Mutating a nanobody against the quinol monooxygenase YgiN

The target was YgiN from Rhizorhabdus, or possibly one domain of it: MMGVIARVRIHRDRQADWERIFAERRERVLATEKGTLAYDLLRSQDDPLVYMAVERFTDRDAYLAHRAGSVGHEEMLSCIDGDPDITYLDPVPNCW

The starting binder was a 118-residue nanobody (VHH): EVQLQESGGGLVQAGGSLRLSCAASGSISNIILMGWYRQAPGKQREVVAVIASDGSIYYVDSVKGRFTISRDNAKNTVYLQMNSLKPEDTAVYYCNVELRSRYGYKEWGKGTLVTVSS

The two are predicted to dock like this:
Amino acid sequence: MMGVIARVRIHRDRQADWERIFAERRERVLATEKGTLAYDLLRSQDDPLVYMAVERFTDRDAYLAHRAGSVGHEEMLSCIDGDPDITYLDPVPNCW
Amino acid sequence: EVQLQESGGGLVQAGGSLRLSCAASGSISNIILMGWYRQAPGKQREVVAVIASDGSIYYVDSVKGRFTISRDNAKNTVYLQMNSLKPEDTAVYYCNVELRSRYGYKEWGKGTLVTVSS
């Protein structure tokens, strides 16, 4: 199992667009990617423009398959303010 | 802007081989993922193979053992060696890259046609 947290800042007044785009993407990801175990979006309580995508994959090959299948488009990029901060995570035994 | 130049497509007999190349140029600073995709007439575009900047590779099951992806970082070029070609491999092959500055977004080439005759 492999975890990923993607911290993303969204441009002011684009949160609704970002949330809609992510929800559409999440539906597709969970329907088509057998190796993607979780694909969830959470909003920071401290800063409403900051989101965390919390992702879990069966292994690194599943993560690469997810990255290969990811379809970014101009609307998605237009929401994102700056570069995402990506953290890669190992499972802790008996805690997942 | 990023420019992608595919080459190496053509007509080949079943069982034959082709090598595709794709060079990235222009406003490129840090390529984190490069890939090959294909689209047959009337079908959706599908992944064939991707290679990450750390050398990690993914292949779709239908090409494992027959196709090999590789990259030359000095030339910002990705290759696809296609062996034991089948008529089912007939498609327009597209390369793409993902830049660190545009995480999650793929820059696409114009494609190169591969036709495998029986």

The site centred on the target helix that carries Arg60, Leu64, Arg67 and Ala68, and extended through the following loop and Leu77 to Pro84 and the strand residue Ile86. The nanobody's CDR1, CDR2 and framework lay against the helix, while CDR3 reached from Arg67 across the rest of the site. Numbering is sequential along each chain and follows no antibody scheme. All structures and binding effects here were predicted by a model, and none was measured at the bench.

Each design was built on the current lead and compared with it, beginning with the starting sequence.

1. Ser56Ile replaced a CDR2 serine that hydrogen-bonded to target Arg60. With it installed, the nanobody was predicted to be an inferior binder, and the mutation was dropped. The model could not place the variant reliably. Isoleucine has no hydroxyl, so the lost hydrogen bond may have mattered in the starting arrangement.

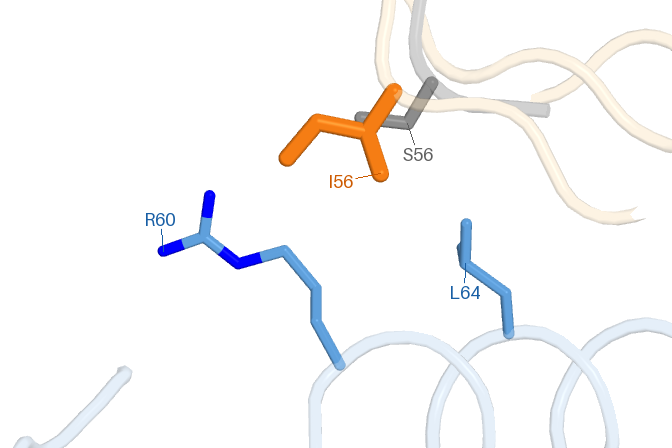
Ser56Ile beside target Arg60 and Leu64, with the old side chain in gray, the new one in orange and target residues in blue. Only one of the repeated predictions is pictured each time, with dashes for its possible hydrogen bonds; the text follows the consensus of the predictions, so the two can differ.

2. Tyr103Pro changed a CDR3 tyrosine that rested against target Arg67, Pro84 and Ile86. Set against the current lead, its predicted affinity came out behind. No dependable pose emerged. Proline removes the aromatic ring and restricts the backbone, and either could have unsettled the loop as it then sat.

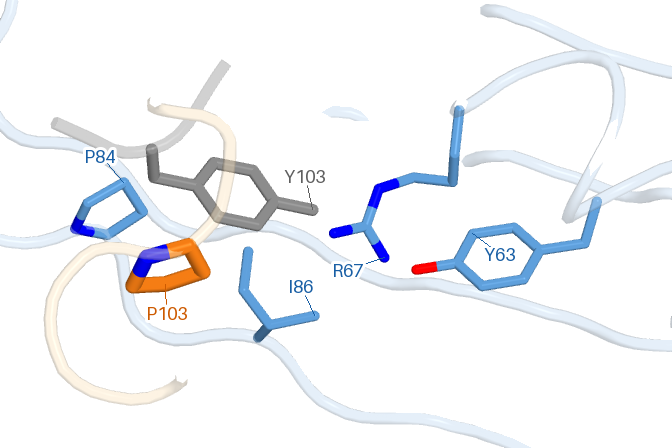
Tyr103Pro with target Tyr63, Arg67, Pro84 and Ile86.

3. Tyr103Ser + Tyr105Arg altered that same tyrosine and a second in CDR3, which lay along target Gly72, His73, Glu74 and Leu77 and hydrogen-bonded to Glu74. Affinity probably sank below the current lead's, according to the model. The new contacts were uncertain. Losing both rings plausibly cost packing surface, but the effect cannot be divided between the mutations.

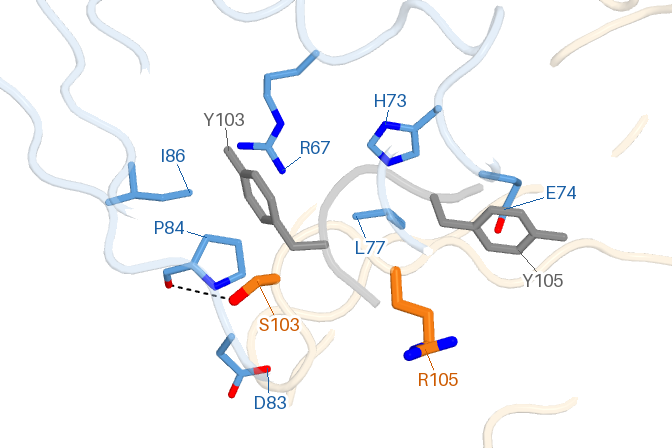
Tyr103Ser + Tyr105Arg among target residues including Arg67, Glu74, Leu77 and Ile86.

4. Tyr103Phe + Tyr105Lys replaced the same pair, the first facing target Ile86 and the second the stretch from Gly72 to Leu77. The computed effect on binding was unfavorable. Phe103 kept target Pro84 and Ile86 but exchanged Arg67 for Ala6, Lys105 touched only Leu77, and binder Lys106 gained packing with target Ser70. Reduced coverage of the target loop is a possible cause, although the missing hydroxyl at 103 could also have contributed.

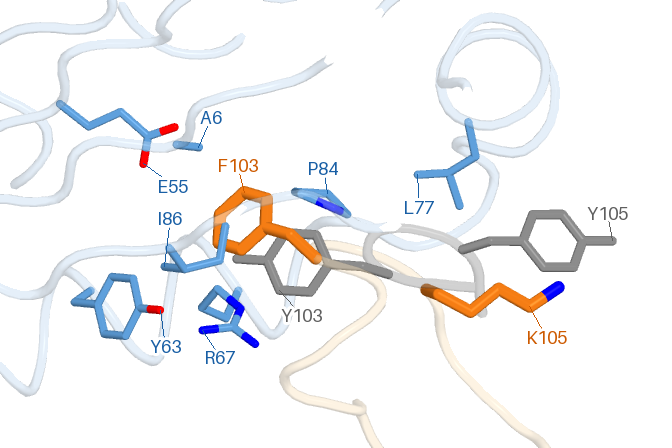
Tyr103Phe + Tyr105Lys among target residues including Ala6, Arg67, Leu77, Pro84 and Ile86.

5. Tyr103Leu put an aliphatic side chain where the ring had met target Arg67, Pro84 and Ile86. By prediction, this variant probably bound worse. It had no trustworthy bound structure, but the result suggests that hydrophobicity alone could not stand in for tyrosine in the starting loop.

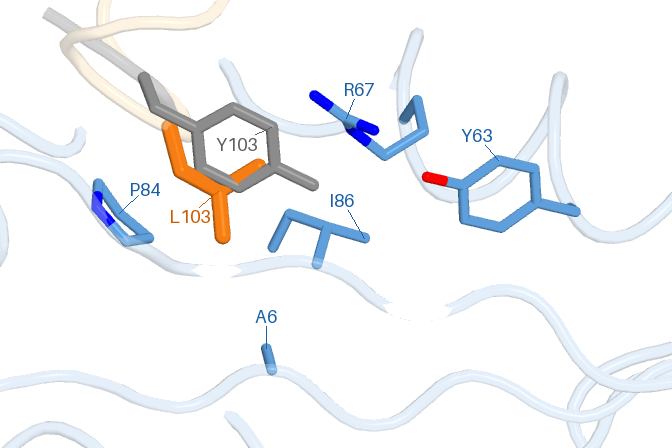
Tyr103Leu with target Ala6, Tyr63, Arg67, Pro84 and Ile86.

6. Tyr105Leu + Lys106Phe replaced the tyrosine on the target loop and a lysine that hydrogen-bonded to the backbone of target Arg67 and Ser70. With both installed, the nanobody was expected to be a poorer binder. Its placement remained unresolved. Neither new side chain can donate a hydrogen bond, which may have suited this polar stretch badly.

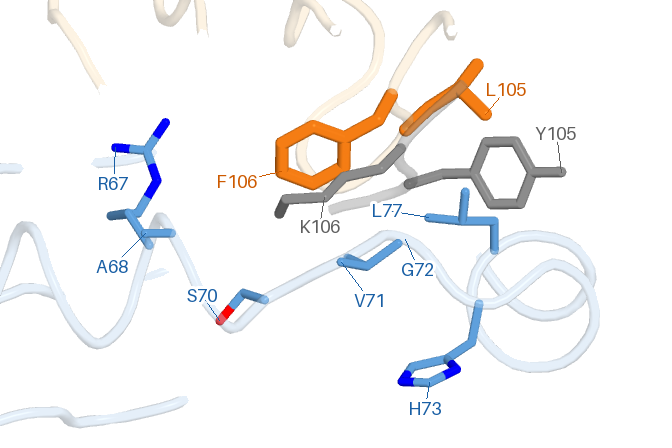
Tyr105Leu + Lys106Phe near target Arg67, Ser70, Gly72, His73 and Leu77.

7. Leu33Gly removed a CDR1 side chain that leaned on target Arg67. Its modelled affinity fell behind that of the current lead, and no clear binding geometry was found. Glycine probably left a gap against the helix and may also have loosened the backbone.

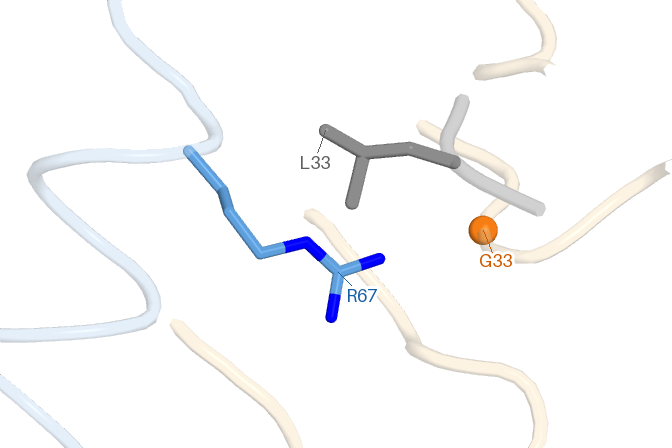
Leu33Gly beside target Arg67.

8. Tyr105Trp enlarged the ring that spanned target Gly72, His73, Glu74 and Leu77. In the model, affinity probably dropped below the current lead's. Tryptophan retained only the Leu77 contact, and the hydrogen bond to Glu74 was gone. Being aromatic was apparently insufficient, with tyrosine's shape or hydroxyl making the better fit.

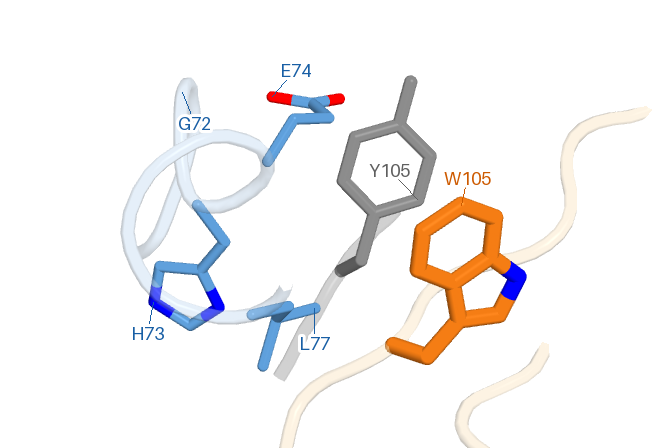
Tyr105Trp with target Gly72, His73, Glu74 and Leu77.

9. Arg102Phe + Gly104Arg changed two CDR3 residues. The arginine had formed a salt bridge with target Glu74 and touched Leu77, while the glycine had shared a backbone hydrogen bond with target Gly72. The predicted effect on binding was unfavorable, and the pose was too uncertain to interpret. The lost charge pair or crowding at the former glycine could each be responsible.

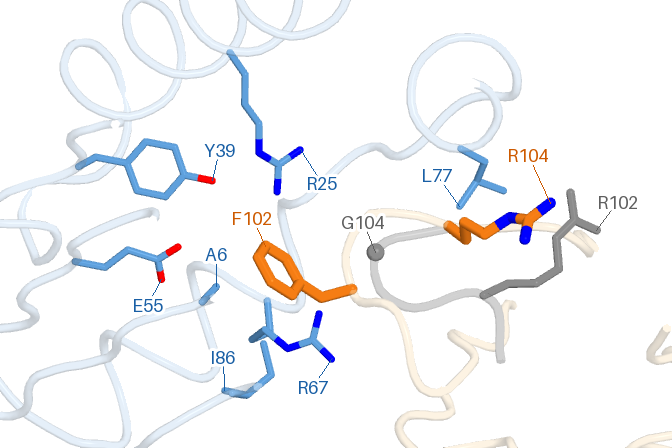
Arg102Phe + Gly104Arg laid onto the current lead's pose, with target residues including Glu55, Arg67, Leu77 and Ile86.

10. Ile57Met changed a CDR2 residue that only grazed target Asp61 and Leu64. The variant probably bound about equally, by prediction, and was not carried forward. Methionine stayed just as marginal to the interface, which likely explains why the swap mattered so little.

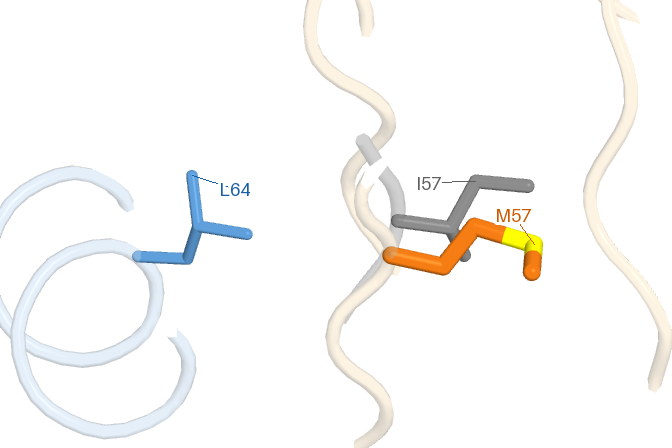
Ile57Met beside target Leu64.

11. Tyr105Leu + Lys106Glu replaced the tyrosine bonded to target Glu74 and the lysine bonded to the backbone of target Arg67 and Ser70. With this pair installed, the nanobody was predicted to be a far inferior binder. No reliable contacts could be read. Design 6 shared Leu105 and suffered less, so glutamate seems worse than phenylalanine at 106, perhaps because it presents negative charge to backbone carbonyl oxygens.

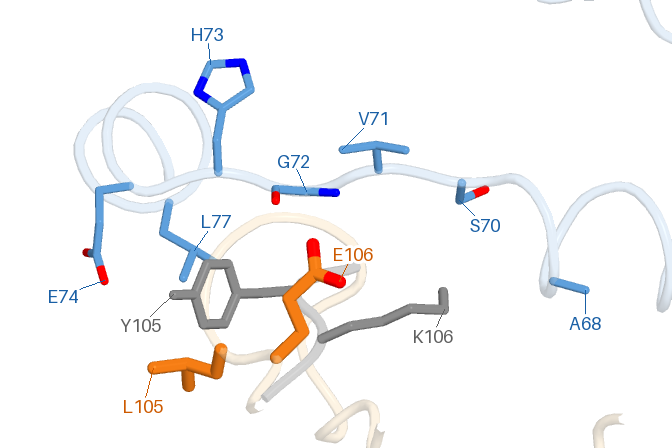
Tyr105Leu + Lys106Glu laid onto the current lead's pose, with target residues including Ala68, Ser70, Glu74 and Leu77.

12. Ile32Asp + Tyr103Pro changed a CDR1 isoleucine that barely reached target Arg67, together with the tyrosine on target Arg67, Pro84 and Ile86. Its predicted affinity came out ahead, and it became the current lead. Asp32 formed a salt bridge with Arg67, and Pro103 sat against Ile86. Binder Leu33, Tyr37 and Tyr58 gained contact with target Leu64, Val71 and Ala68 respectively, while binder Ser56 lost its hydrogen bond to Arg60. Since Tyr103Pro alone had hurt in design 2, the aspartate apparently made the difference, perhaps by complementing the helix's arginines. Asp32 was never tried alone, so whether proline helped in its company is unknown.

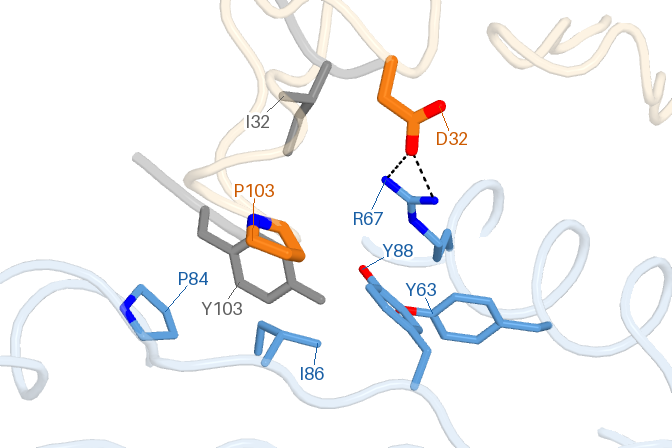
Ile32Asp + Tyr103Pro with target Tyr63, Arg67, Pro84, Ile86 and Tyr88.

13. Leu33Trp, made with Asp32 and Pro103 in place, enlarged a residue that now touched both Leu64 and Arg67 on the target. Computed affinity probably sank far below the current lead's. The model did not settle on a credible complex. The double ring may have been too large for the space against the helix.

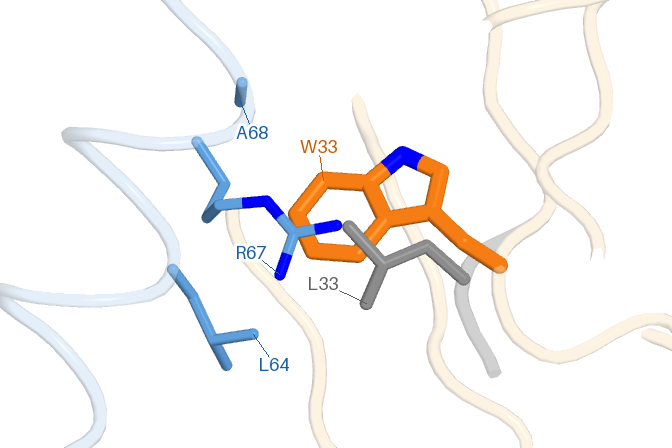
Leu33Trp with target Leu64, Arg67 and Ala68.

14. Ser56Ile replaced a serine that, in the current lead, only brushed target Asp61 and Leu64. The predicted effect on binding was favorable, and this design became the current lead. Ile56 packed against target Arg60, Asp61 and Leu64. Elsewhere, binder Lys106 and Trp108 lost contact with target Val71, and Lys106 picked up Ser70. The same mutation had hurt in design 1, where serine had a hydrogen bond to lose. With that bond already gone, the added packing probably came at little cost.

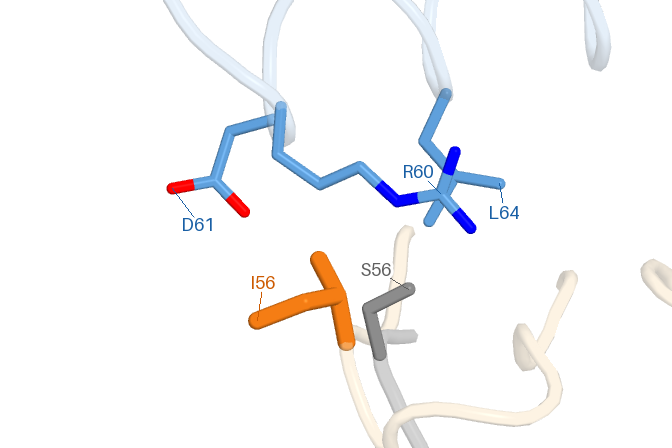
Ser56Ile with target Arg60, Asp61 and Leu64.

15. Leu33Phe put a phenyl ring in place of the leucine lying on target Leu64 and Arg67. The variant probably bound about equally in the model, so leucine stayed. Phenylalanine kept both contacts and also reached target Tyr63, without evident benefit. Taken with glycine and tryptophan, this suggests a position with room for a moderately large hydrophobic group.

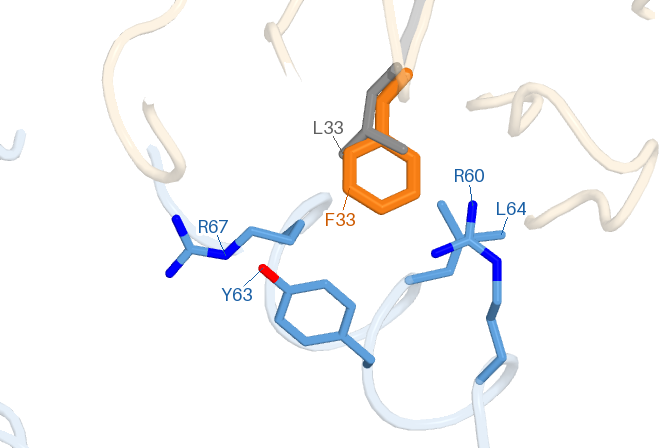
Leu33Phe with target Arg60, Tyr63, Leu64 and Arg67.

16. Tyr105Lys replaced a ring that by now lay against target Leu77 and Pro84. With lysine installed, the nanobody was expected to be a much poorer binder. Lys105 kept Leu77 but lost Pro84. Binder Pro103 also lost its packing with target Arg67, while binder Arg102 gained some with Asp83. A thin, charged chain probably could not cover this nonpolar patch as the ring had.

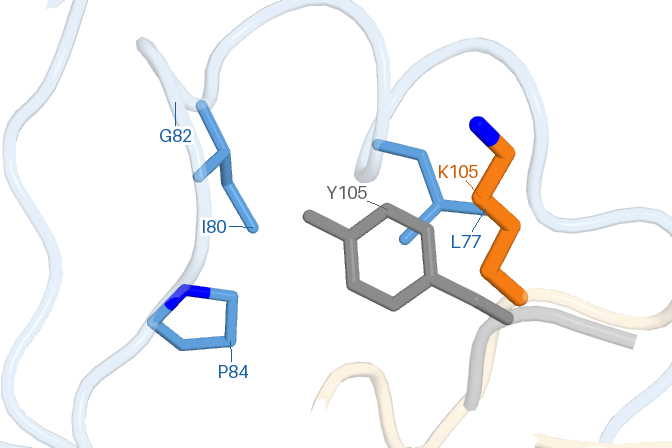
Tyr105Lys with target Leu77, Ile80, Gly82 and Pro84.

17. Tyr105Thr substituted a short, branched side chain for the same ring on target Leu77 and Pro84. Against the current lead, its predicted affinity came out far behind. Threonine scarcely reached Leu77 and no longer met Pro84, so it was likely too short to span the patch.

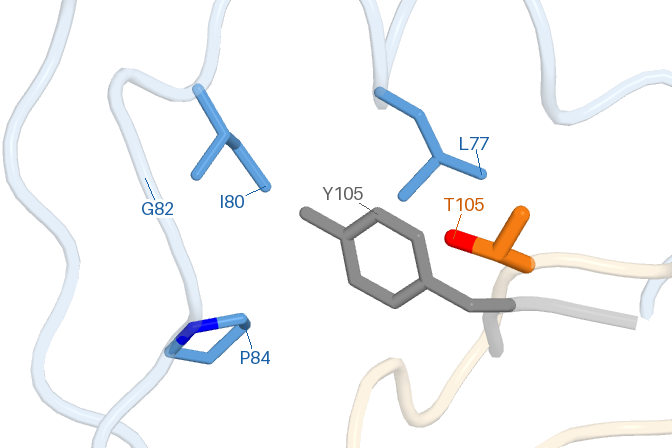
Tyr105Thr with target Leu77, Ile80, Gly82 and Pro84.

18. Glu98Trp changed the CDR3 glutamate that formed a salt bridge with target Arg67. Modelled affinity probably fell far below the current lead's, and the variant could not be positioned with any certainty. Tryptophan both removes the charge and adds bulk, and either may have disrupted the contacts around Arg67.

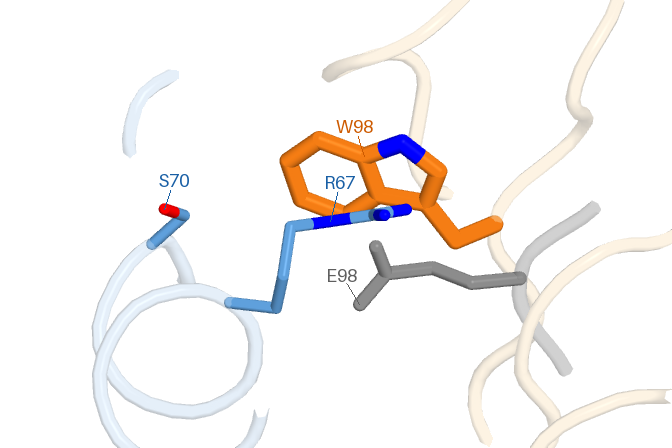
Glu98Trp with target Arg67 and Ser70.

19. Leu33Asp + Asp54Tyr replaced the leucine on target Leu64 and Arg67 and a CDR2 aspartate paired with target Arg60. By prediction, the variant probably bound worse. Asp33 formed a salt bridge with Arg67, and Tyr54 lay against Arg60. Binder Asp32, which paired with Arg60 in the current lead, switched to Arg67, and binder Glu98 lost its own bridge there. Binder Ala52 gained contact with Leu64, and binder Arg100 was no longer close to the like charge of Arg60. The acids may have competed for Arg67 while Arg60 lost its partners, though neither mutation was tested separately.

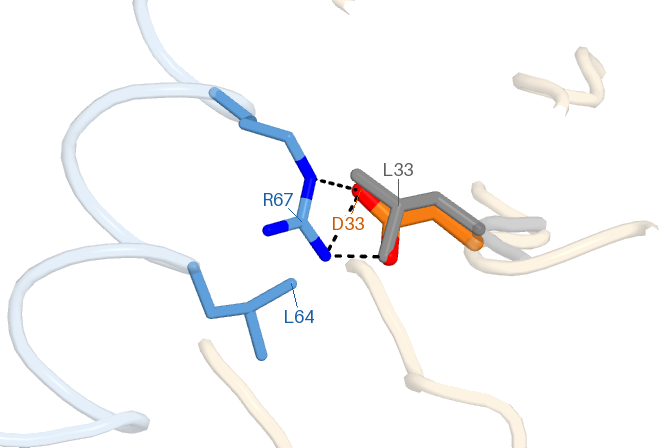
Leu33Asp with target Leu64 and Arg67.

The best overall was design 14, carrying Ile32Asp + Ser56Ile + Tyr103Pro. It was predicted to bind far better than the starting nanobody, with moderate confidence in the modelled interface.

Its sequence was: EVQLQESGGGLVQAGGSLRLSCAASGSISNIDLMGWYRQAPGKQREVVAVIASDGIIYYVDSVKGRFTISRDNAKNTVYLQMNSLKPEDTAVYYCNVELRSRPGYKEWGKGTLVTVSS

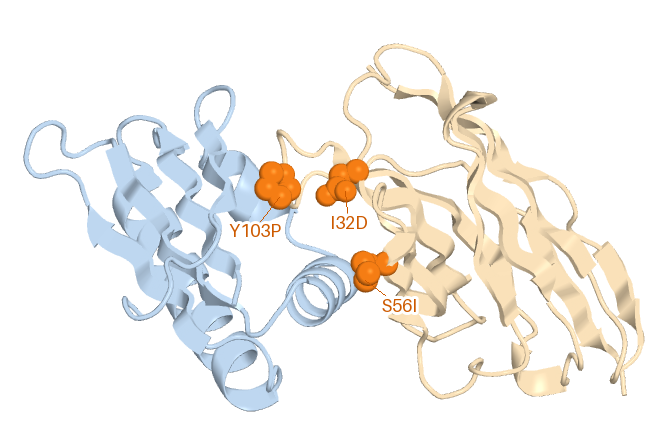
The whole final complex, with the target in pale blue, the binder in pale orange and the side chains that differ from the start as orange spheres.

Against this target, the predictions favored acidic side chains distributed between the two helix arginines. In the final model, binder Asp32 and Asp54 paired with target Arg60, and binder Glu98 with target Arg67. The helix face around target Leu64 and Ala68 took hydrophobic packing from binder Leu33, Val50, Ile56 and Tyr58, while framework Tyr37 hydrogen-bonded to the Ala68 backbone. Leucine and phenylalanine served about equally at 33. Positions 37, 50 and 58 were never mutated, so their roles rest on modelled contacts alone.

In CDR3, the predictions favored tyrosine at 105, covering target Leu77 and Pro84, and every design that replaced it fared worse. Lysine at 106 appeared well suited to the target backbone at Arg67, although it was only changed together with 105. Binder Pro103 lay against target Arg67 and Ile86, binder Arg102 paired with target Asp83, and binder Arg100 contacted target Tyr88 despite sitting near the positive charge of Arg60.

The changes to avoid, on these predictions, were glycine or tryptophan at 33, tryptophan at 98, lysine, threonine or tryptophan at 105, and probably an acid at 106. Two choices depended on their surroundings: proline at 103 was part of an improvement only alongside Asp32, and isoleucine at 56 was favored only in the background where serine had already lost its hydrogen bond.